Target, an HPr family phosphocarrier protein from Eubacteriales: MIKVPVNFKRTEDAVEFVKIANEYPFQMDLASGSRIVDAKSLLGTIAISQAEGLSLRIYSNPSPSTEQLLNAMQNYL

Starting binder, a nanobody (VHH): QLQLVESGGGLVQAGGSMRLSCAASRNIDLYEMGWHRQAPGKQRELVAKIILRLPFYADSVKGRFTISRDNTKNTVYLQMNSLKVEDTAVYYCAARDMVTDDEYWGQGTQVTVSS

Co-folded model of the target and the binder:
């Protein structure tokens, strides 16, 4: 599992983020302290999108696919 | 415990170039690496970071600075071009373990840009 800090400027950014997350097969969560939501859930991501200290948890080792994912999400890293 | 040692700092004229190096004491494959700087009387600020192979830059240095990493040498670089007096600061190498979120810092290297 690797962790990457995430920041959404606007709640609307959650829509594109979730779309990208759903294009990849690995499990991913968004976490802020004890709050954890499925990064592939639109409603969950909207709910946590403006939380402090938001982090993406990717349940995979680094690979070409994780690099492609992070590149696609670049605007939110 | 990861140890970081910066080198390459010094005195340079405005418009000049300088390359900073950061040697890590162990493998950095799973580390987000970065450069921060602190000018006298200012808060420390992010200059550049690299997540895996993806670089990110502060707006004030975009187009002038380039971060890179060579994981086979456990080393991170900051190429600084078109230097300005405002770039004068102590530059710190930083690492974040992407698995544990543990953070590590170097002792810093002084960069002084004279007009």
């Amino acid at each position: 599992m690797i962790k990457v800090p995430v920041n959404f400027k606007r709640t609307e950014d959650a829509v594109e983020f979730v779309k990208i997350a759903n294009e990849y097969p690995f499990q991913m969560d968004l976490a802020s302290g004890s709050r954890i939501v499925d990064a592939k859930s639109l409603l969950g991501t909207i709910a946590i999108s403006q939380a402090e200290g938001l982090s993406l948890r990717i349940y995979s080792n680094p690979s070409p696919s994780t690099e492609q994912l992070l590149n696609a999400m670049q605007n939110y890293l | 415990q990861l140890q970081l040692v910066e080198s390459g700092g010094g005195l340079v004229q405005a418009g000049g170039s300088m390359r900073l190096s950061c040697a890590a004491s162990r493998n950095i494959d799973l580390y987000e690496m970065g450069w921060h700087r602190q000018a006298p009387g200012k808060q420390r600020e992010l200059v550049a970071k690299i997540i895996l192979r993806l670089p990110f830059y502060a707006d004030s240095v975009k187009g002038r600075f380039t971060i890179s990493r060579d994981n086979t040498k456990n080393t991170v670089y900051l190429q600084m071009n078109s230097l300005k007096v405002e770039d004068t600061a102590v530059y710190y190498c930083a690492a974040r373990d992407m698995v544990t979120d543990d953070e590590y810092w170097g002792q810093g290297t002084q960069v002084t840009v004279s007009s």

Residues are numbered sequentially along each chain, not by an antibody scheme. Every structure and outcome here is computed, and none comes from a measurement.

The site spans a target strand running from Ile2 to Pro5, a helix carrying Glu67, Leu70, Asn71 and Gln74, and the loop residues Pro62 and Leu77. In the starting model, the binder's CDR2 lies along the helix, its CDR3 meets the strand, and Leu30 of its CDR1 rests on target Pro62. Each candidate is made from, and compared with, the best design so far, called the incumbent. Replacements are always in the binder.

## Candidate 1: position 56

Phe56→Asn in CDR2 gives a large predicted loss. The phenylalanine ring lies against target Gln74 and Leu77, whereas the asparagine variant cannot be placed reliably on the target. A small polar amide is probably a poor substitute for that nonpolar surface.

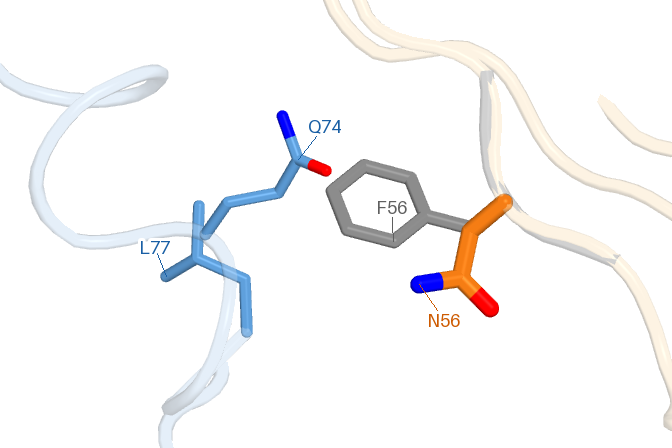
Phe56→Asn laid onto the incumbent's pose, with the old side chain gray, the new one orange, and target Gln74 and Leu77 blue. Only one of the repeated predictions is pictured each time, with dashes for its possible hydrogen bonds; the text follows the consensus of the predictions, so the two can differ.

## Candidate 2: position 56

Phe56→Asp also brings a large predicted loss. No dependable complex emerges without the ring's contacts with target Gln74 and Leu77. Holding a carboxylate beside a leucine would likely cost hydration and return little.

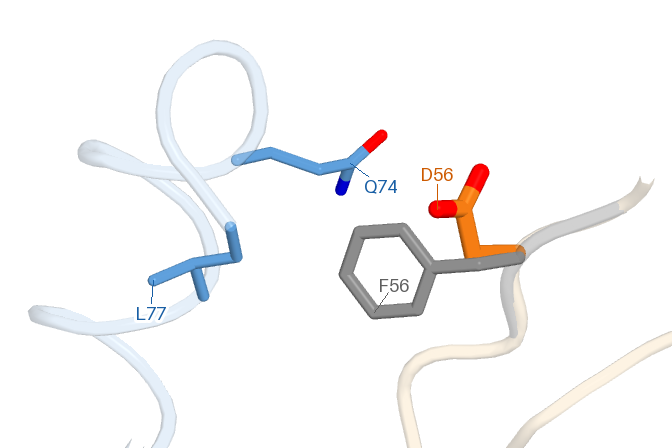
Phe56→Asp overlaid on the incumbent's pose beside target Gln74 and Leu77.

## Candidate 3: position 32

Glu32→Ile in CDR1 yields a predicted gain and becomes the incumbent. Both side chains only graze target Pro5. Elsewhere, binder Arg96 loses its hydrogen bond to the backbone of target Lys3, and binder Asp101 loses its salt bridge to that lysine. The contacts therefore do not explain the gain, although removing a charge near the nonpolar proline may help.

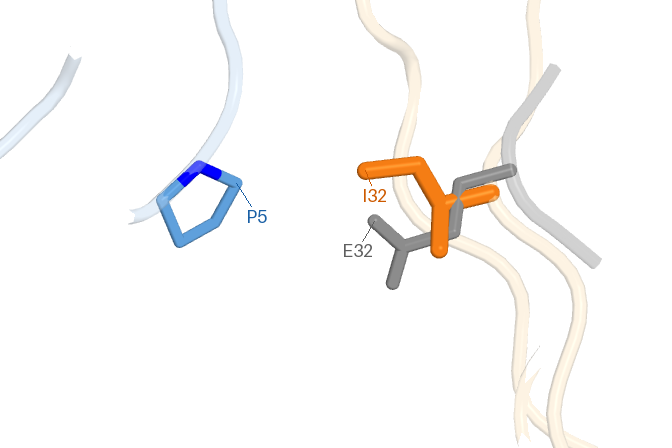
Glu32→Ile near target Pro5.

## Candidate 4: position 96

With Arg96→Lys in CDR3, the result is a predicted loss. Arginine rests on target Pro5, while lysine hardly reaches it. Binder Ile32 now sits against the proline, but this does not rescue the candidate. Since the positive charge is retained, the difference may lie in packing.

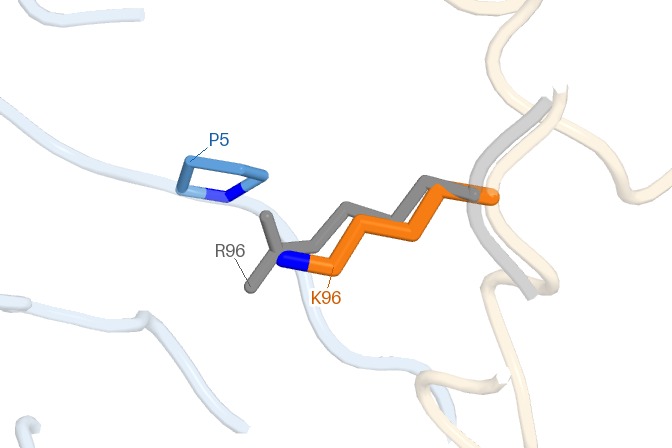
Arg96→Lys beside target Pro5.

## Candidate 5: position 52

A large predicted loss follows Leu52→Val in CDR2. Leucine contacts target Pro62 and Glu67, and with valine the binder's placement becomes uncertain. Valine is also nonpolar, but it is shorter and may be unable to span the loop and the helix.

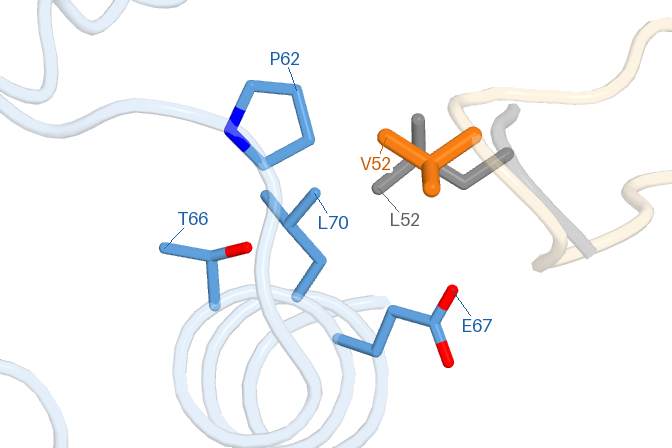
Leu52→Val among target Pro62, Thr66, Glu67 and Leu70.

## Candidate 6: position 54

Leu54→Ile in CDR2 comes out as a predicted loss. Both isomers lie against target Leu70 and Asn71, so the contacts offer no clear cause. Isoleucine branches closer to the backbone and may fit this helix face less comfortably.

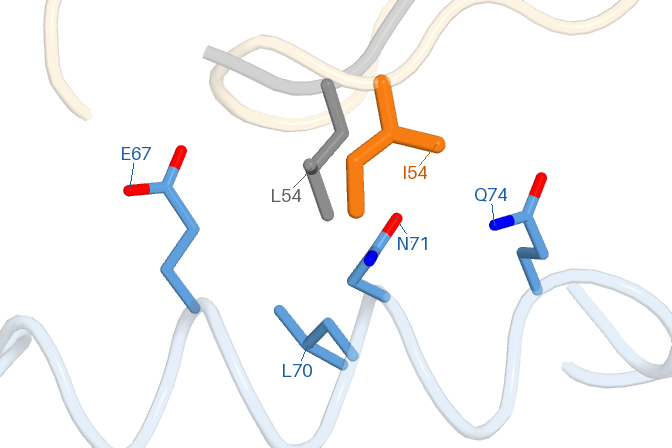
Leu54→Ile facing target Glu67, Leu70, Asn71 and Gln74.

## Candidate 7: position 96

Arg96→Leu leaves the prediction essentially unchanged, and the incumbent keeps arginine. Leucine preserves the packing against target Pro5, and binder Asp101 regains its salt bridge with target Lys3. Taken with the lysine result, this suggests that covering the proline matters more than carrying a positive charge.

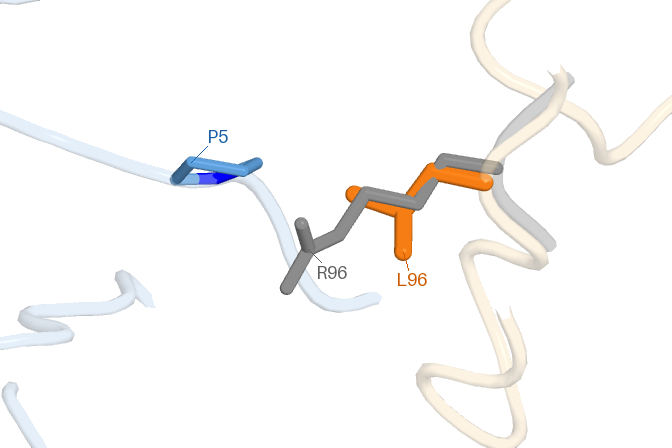
Arg96→Leu beside target Pro5.

## Candidate 8: position 98

Met98→Asp in CDR3 produces a large predicted loss. Methionine leans on target Ile2 while its backbone hydrogen-bonds to the backbone of target Lys3. The variant has no trustworthy pose. Aspartate could in principle make the same backbone bond, so the likelier problem is a short, charged side chain beside the nonpolar isoleucine.

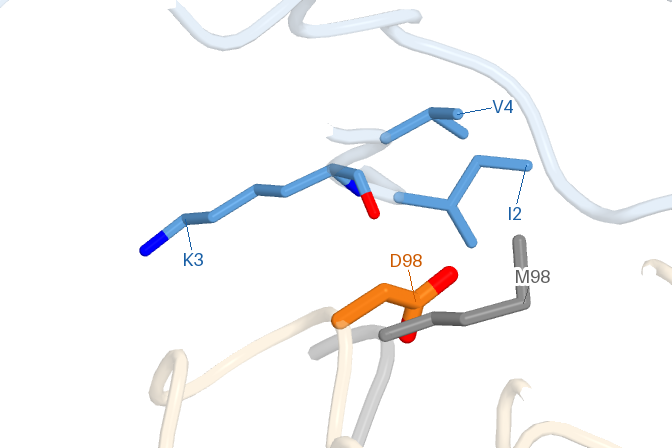
Met98→Asp overlaid on the incumbent's pose along target Ile2, Lys3 and Val4.

## Candidate 9: positions 54, 96 and 101

Together, Leu54→Glu, Arg96→Lys and Asp101→Gly give a large predicted loss. In the incumbent, Leu54 meets target Leu70 and Asn71, Arg96 meets target Pro5, and Asp101 meets target Lys3. The new complex is too uncertain to interpret. Lysine at 96 is already unfavorable alone, and a charge against the helix or a more flexible CDR3 could add to the cost, but their shares cannot be separated.

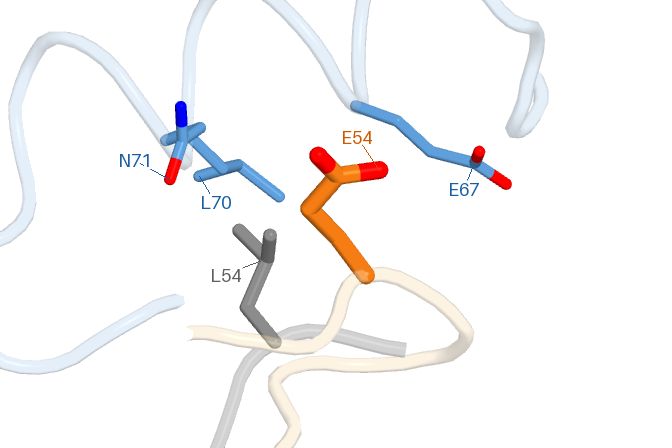
Leu54→Glu facing target Glu67, Leu70 and Asn71.

## Candidate 10: positions 32, 98 and 99

Combining Ile32→Phe, Met98→Leu and Val99→Asp leads to a large predicted loss. Beforehand, binder Met98 engages target Ile2 and Lys3, binder Ile32 skims target Pro5, and binder Val99 skims target Met1 and Lys3. Afterward, the model settles on no reliable arrangement. Added bulk, altered shape and a new charge could each disturb the fit along the strand.

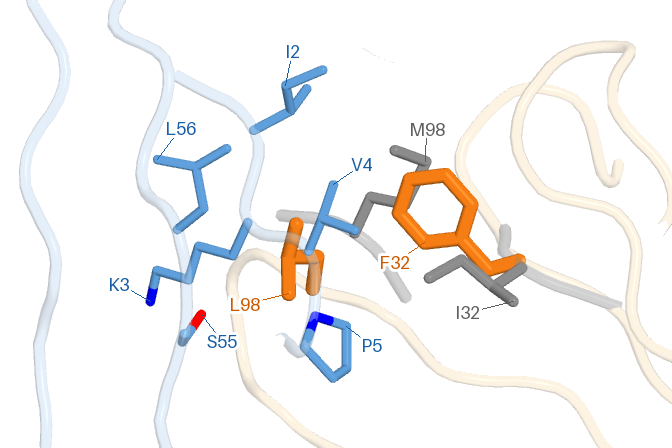
Met98→Leu and Ile32→Phe overlaid on the incumbent's pose, with target Ile2, Lys3, Val4, Pro5, Ser55 and Leu56.

## Candidate 11: position 56

For Phe56→His, the predicted loss is large. Where phenylalanine covers target Gln74 and Leu77, histidine only brushes Leu77. An aromatic ring alone seems insufficient, perhaps because this one is smaller and more polar.

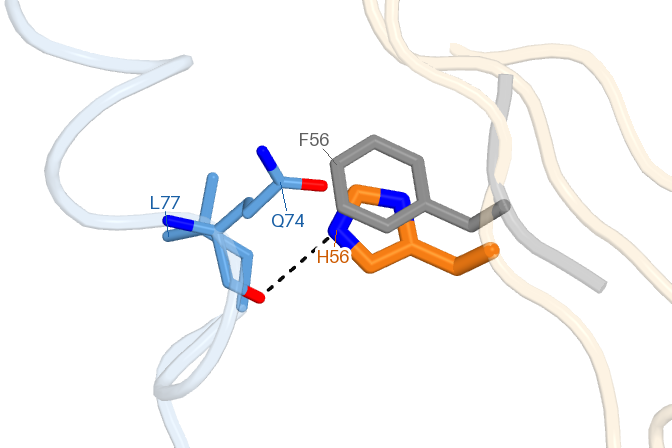
Phe56→His beside target Gln74 and Leu77.

## Candidate 12: position 99

Val99→Gln in CDR3 registers a predicted loss. Either residue makes only glancing contact with target Met1 and Lys3, which leaves the result unexplained. One possibility is that valine's preference for an extended backbone helps shape the loop.

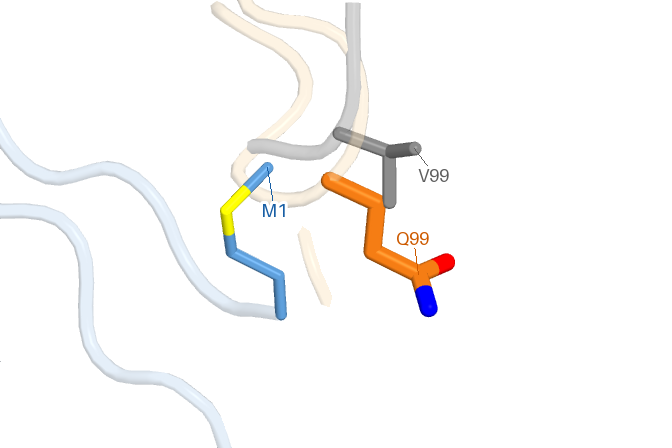
Val99→Gln near target Met1.

## Candidate 13: position 56

Phe56→Ser incurs a large predicted loss. The packing against target Gln74 and Leu77 disappears, and serine finds no lasting partner. Binder Lys49 gains a hydrogen bond to the backbone of target Leu77, apparently too little to replace the nonpolar contact.

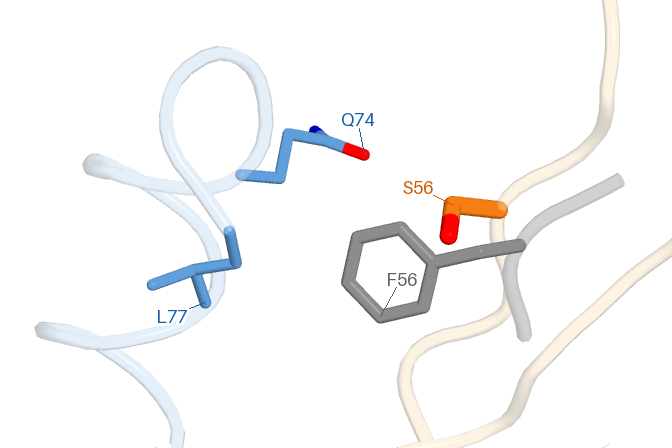
Phe56→Ser beside target Gln74 and Leu77.

## Candidate 14: position 99

The outcome of Val99→Glu is a large predicted loss. Valine's faint contacts with target Met1 and Lys3 give way to a hydrogen bond from the glutamate's backbone to Lys3. That does not account for the loss, and it shows that an added bond need not improve a design. As with glutamine, a long polar side chain may suit the loop poorly, and the charge may make matters worse.

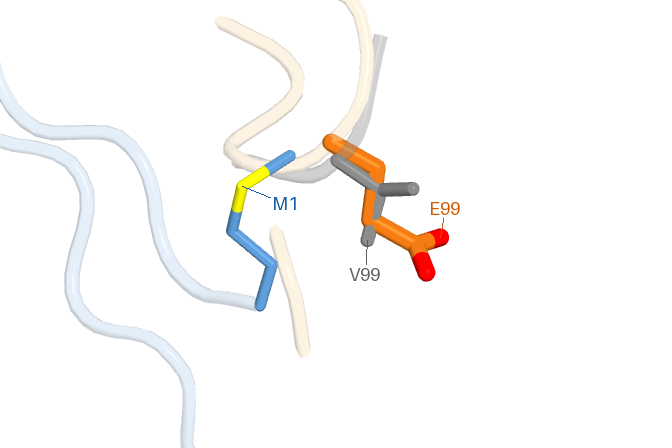
Val99→Glu near target Met1.

## Candidate 15: position 56

Phe56→Ile delivers a predicted gain and joins Ile32 in the incumbent. Isoleucine keeps the contact with target Leu77 and gives up target Gln74, which binder Leu54 now covers. Given the losses with asparagine, aspartate, histidine and serine, this position appears to need a substantial hydrophobic side chain, though not necessarily a ring.

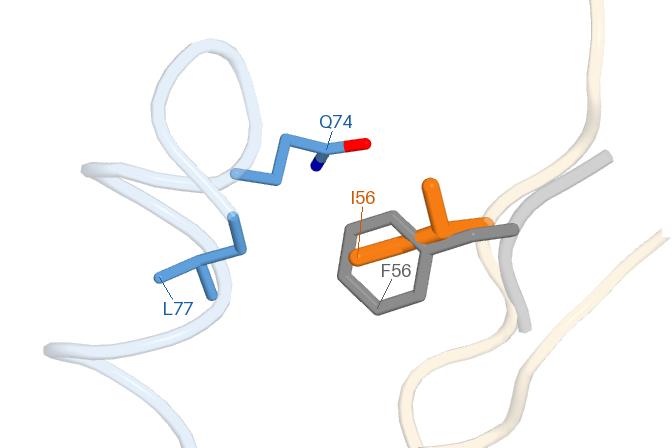
Phe56→Ile beside target Gln74 and Leu77.

## Candidate 16: positions 53, 96 and 101

Arg53→Ser, Arg96→Gln and Asp101→Glu together bring a predicted gain, and all three are carried forward. In CDR2, arginine's packing and salt bridge with target Glu67 are exchanged for hydrogen bonds from serine's backbone and side chain. Binder Gln96 stays against target Pro5. Binder Glu101 keeps aspartate's contact with target Lys3, adds a salt bridge to it, and hydrogen-bonds to target Ser55, plausibly through its longer reach.

Binder Ile32 also settles onto target Pro5, and binder Leu52 onto target Leu70. No single replacement can be credited, since none is tested alone.

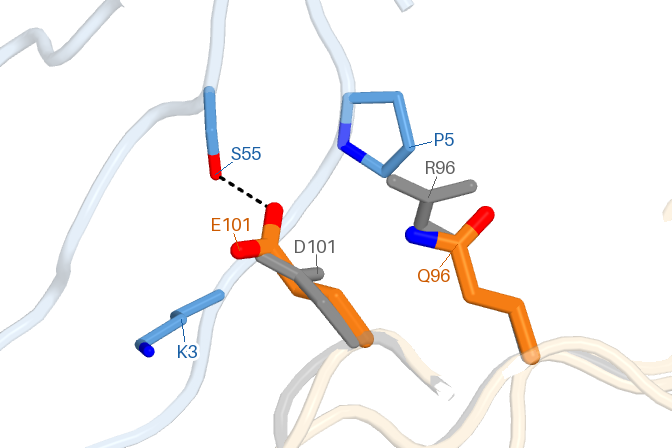
Asp101→Glu and Arg96→Gln with target Lys3, Pro5 and Ser55.

## Candidate 17: positions 30, 54 and 56

The set Leu30→Arg, Leu54→Asp and Ile56→Lys results in a large predicted loss, so the incumbent stands. Before the change, binder Leu30 covers target Pro62, binder Leu54 covers target Leu70, Asn71 and Gln74, and binder Ile56 covers target Leu77. With all three charged, no convincing complex is found. Disrupted hydrophobic packing is a likely cause, though it cannot be assigned to one position.

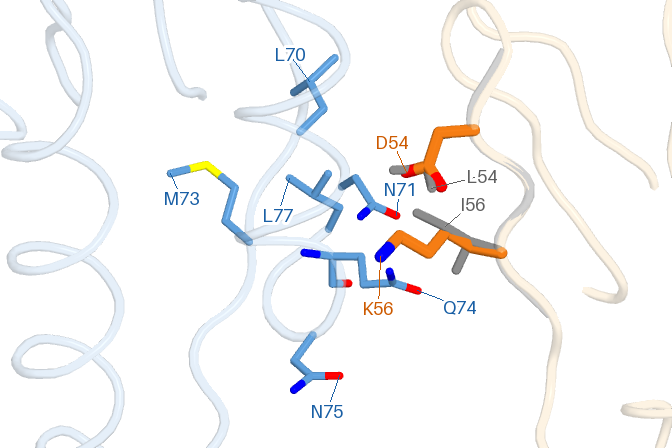
Leu54→Asp and Ile56→Lys overlaid on the incumbent's pose, with target Leu70, Asn71, Met73, Gln74, Asn75 and Leu77.

## The best design

Candidate 16 ranks highest, a large predicted gain over the start with a confidently modelled interface. It carries Glu32→Ile, Arg53→Ser, Phe56→Ile, Arg96→Gln and Asp101→Glu.

Final sequence: QLQLVESGGGLVQAGGSMRLSCAASRNIDLYIMGWHRQAPGKQRELVAKIILSLPIYADSVKGRFTISRDNTKNTVYLQMNSLKVEDTAVYYCAAQDMVTEDEYWGQGTQVTVSS

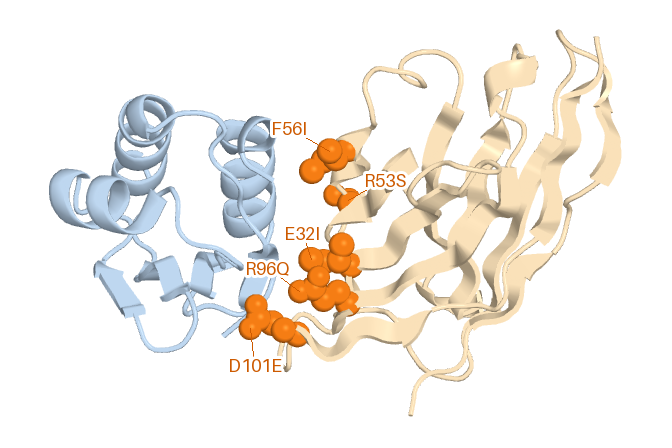
The final complex, with the target pale blue, the binder pale orange, and side chains that differ from the start as orange spheres.

## What this target wants

Along the target helix and its neighboring loops, the predictions favor closely fitted hydrophobic side chains. Binder Leu52 spans target Pro62, Glu67 and Leu70, binder Leu54 covers the helix face, and binder Ile56 meets target Leu77. Binder Leu30 adds contact with target Pro62, while binder Ile32 and Ile51 extend the nonpolar surface to target Val4.

At the target strand, the predictions favor binder Met98 for its packing and backbone pairing, valine at 99, and a side chain at 96 that covers target Pro5, with no apparent need for charge. The best design's polar partners are binder Ser53 for target Glu67 and binder Glu101 for target Lys3 and Ser55, although they are supported only as a set with Gln96.

The predictions disfavor polar or charged residues at binder position 56, aspartate at 98, and glutamine or glutamate at 99. Even the conservative Leu52→Val, Leu54→Ile and Arg96→Lys are predicted losses, which suggests that a side chain here must match the target in reach and shape as well as in chemistry.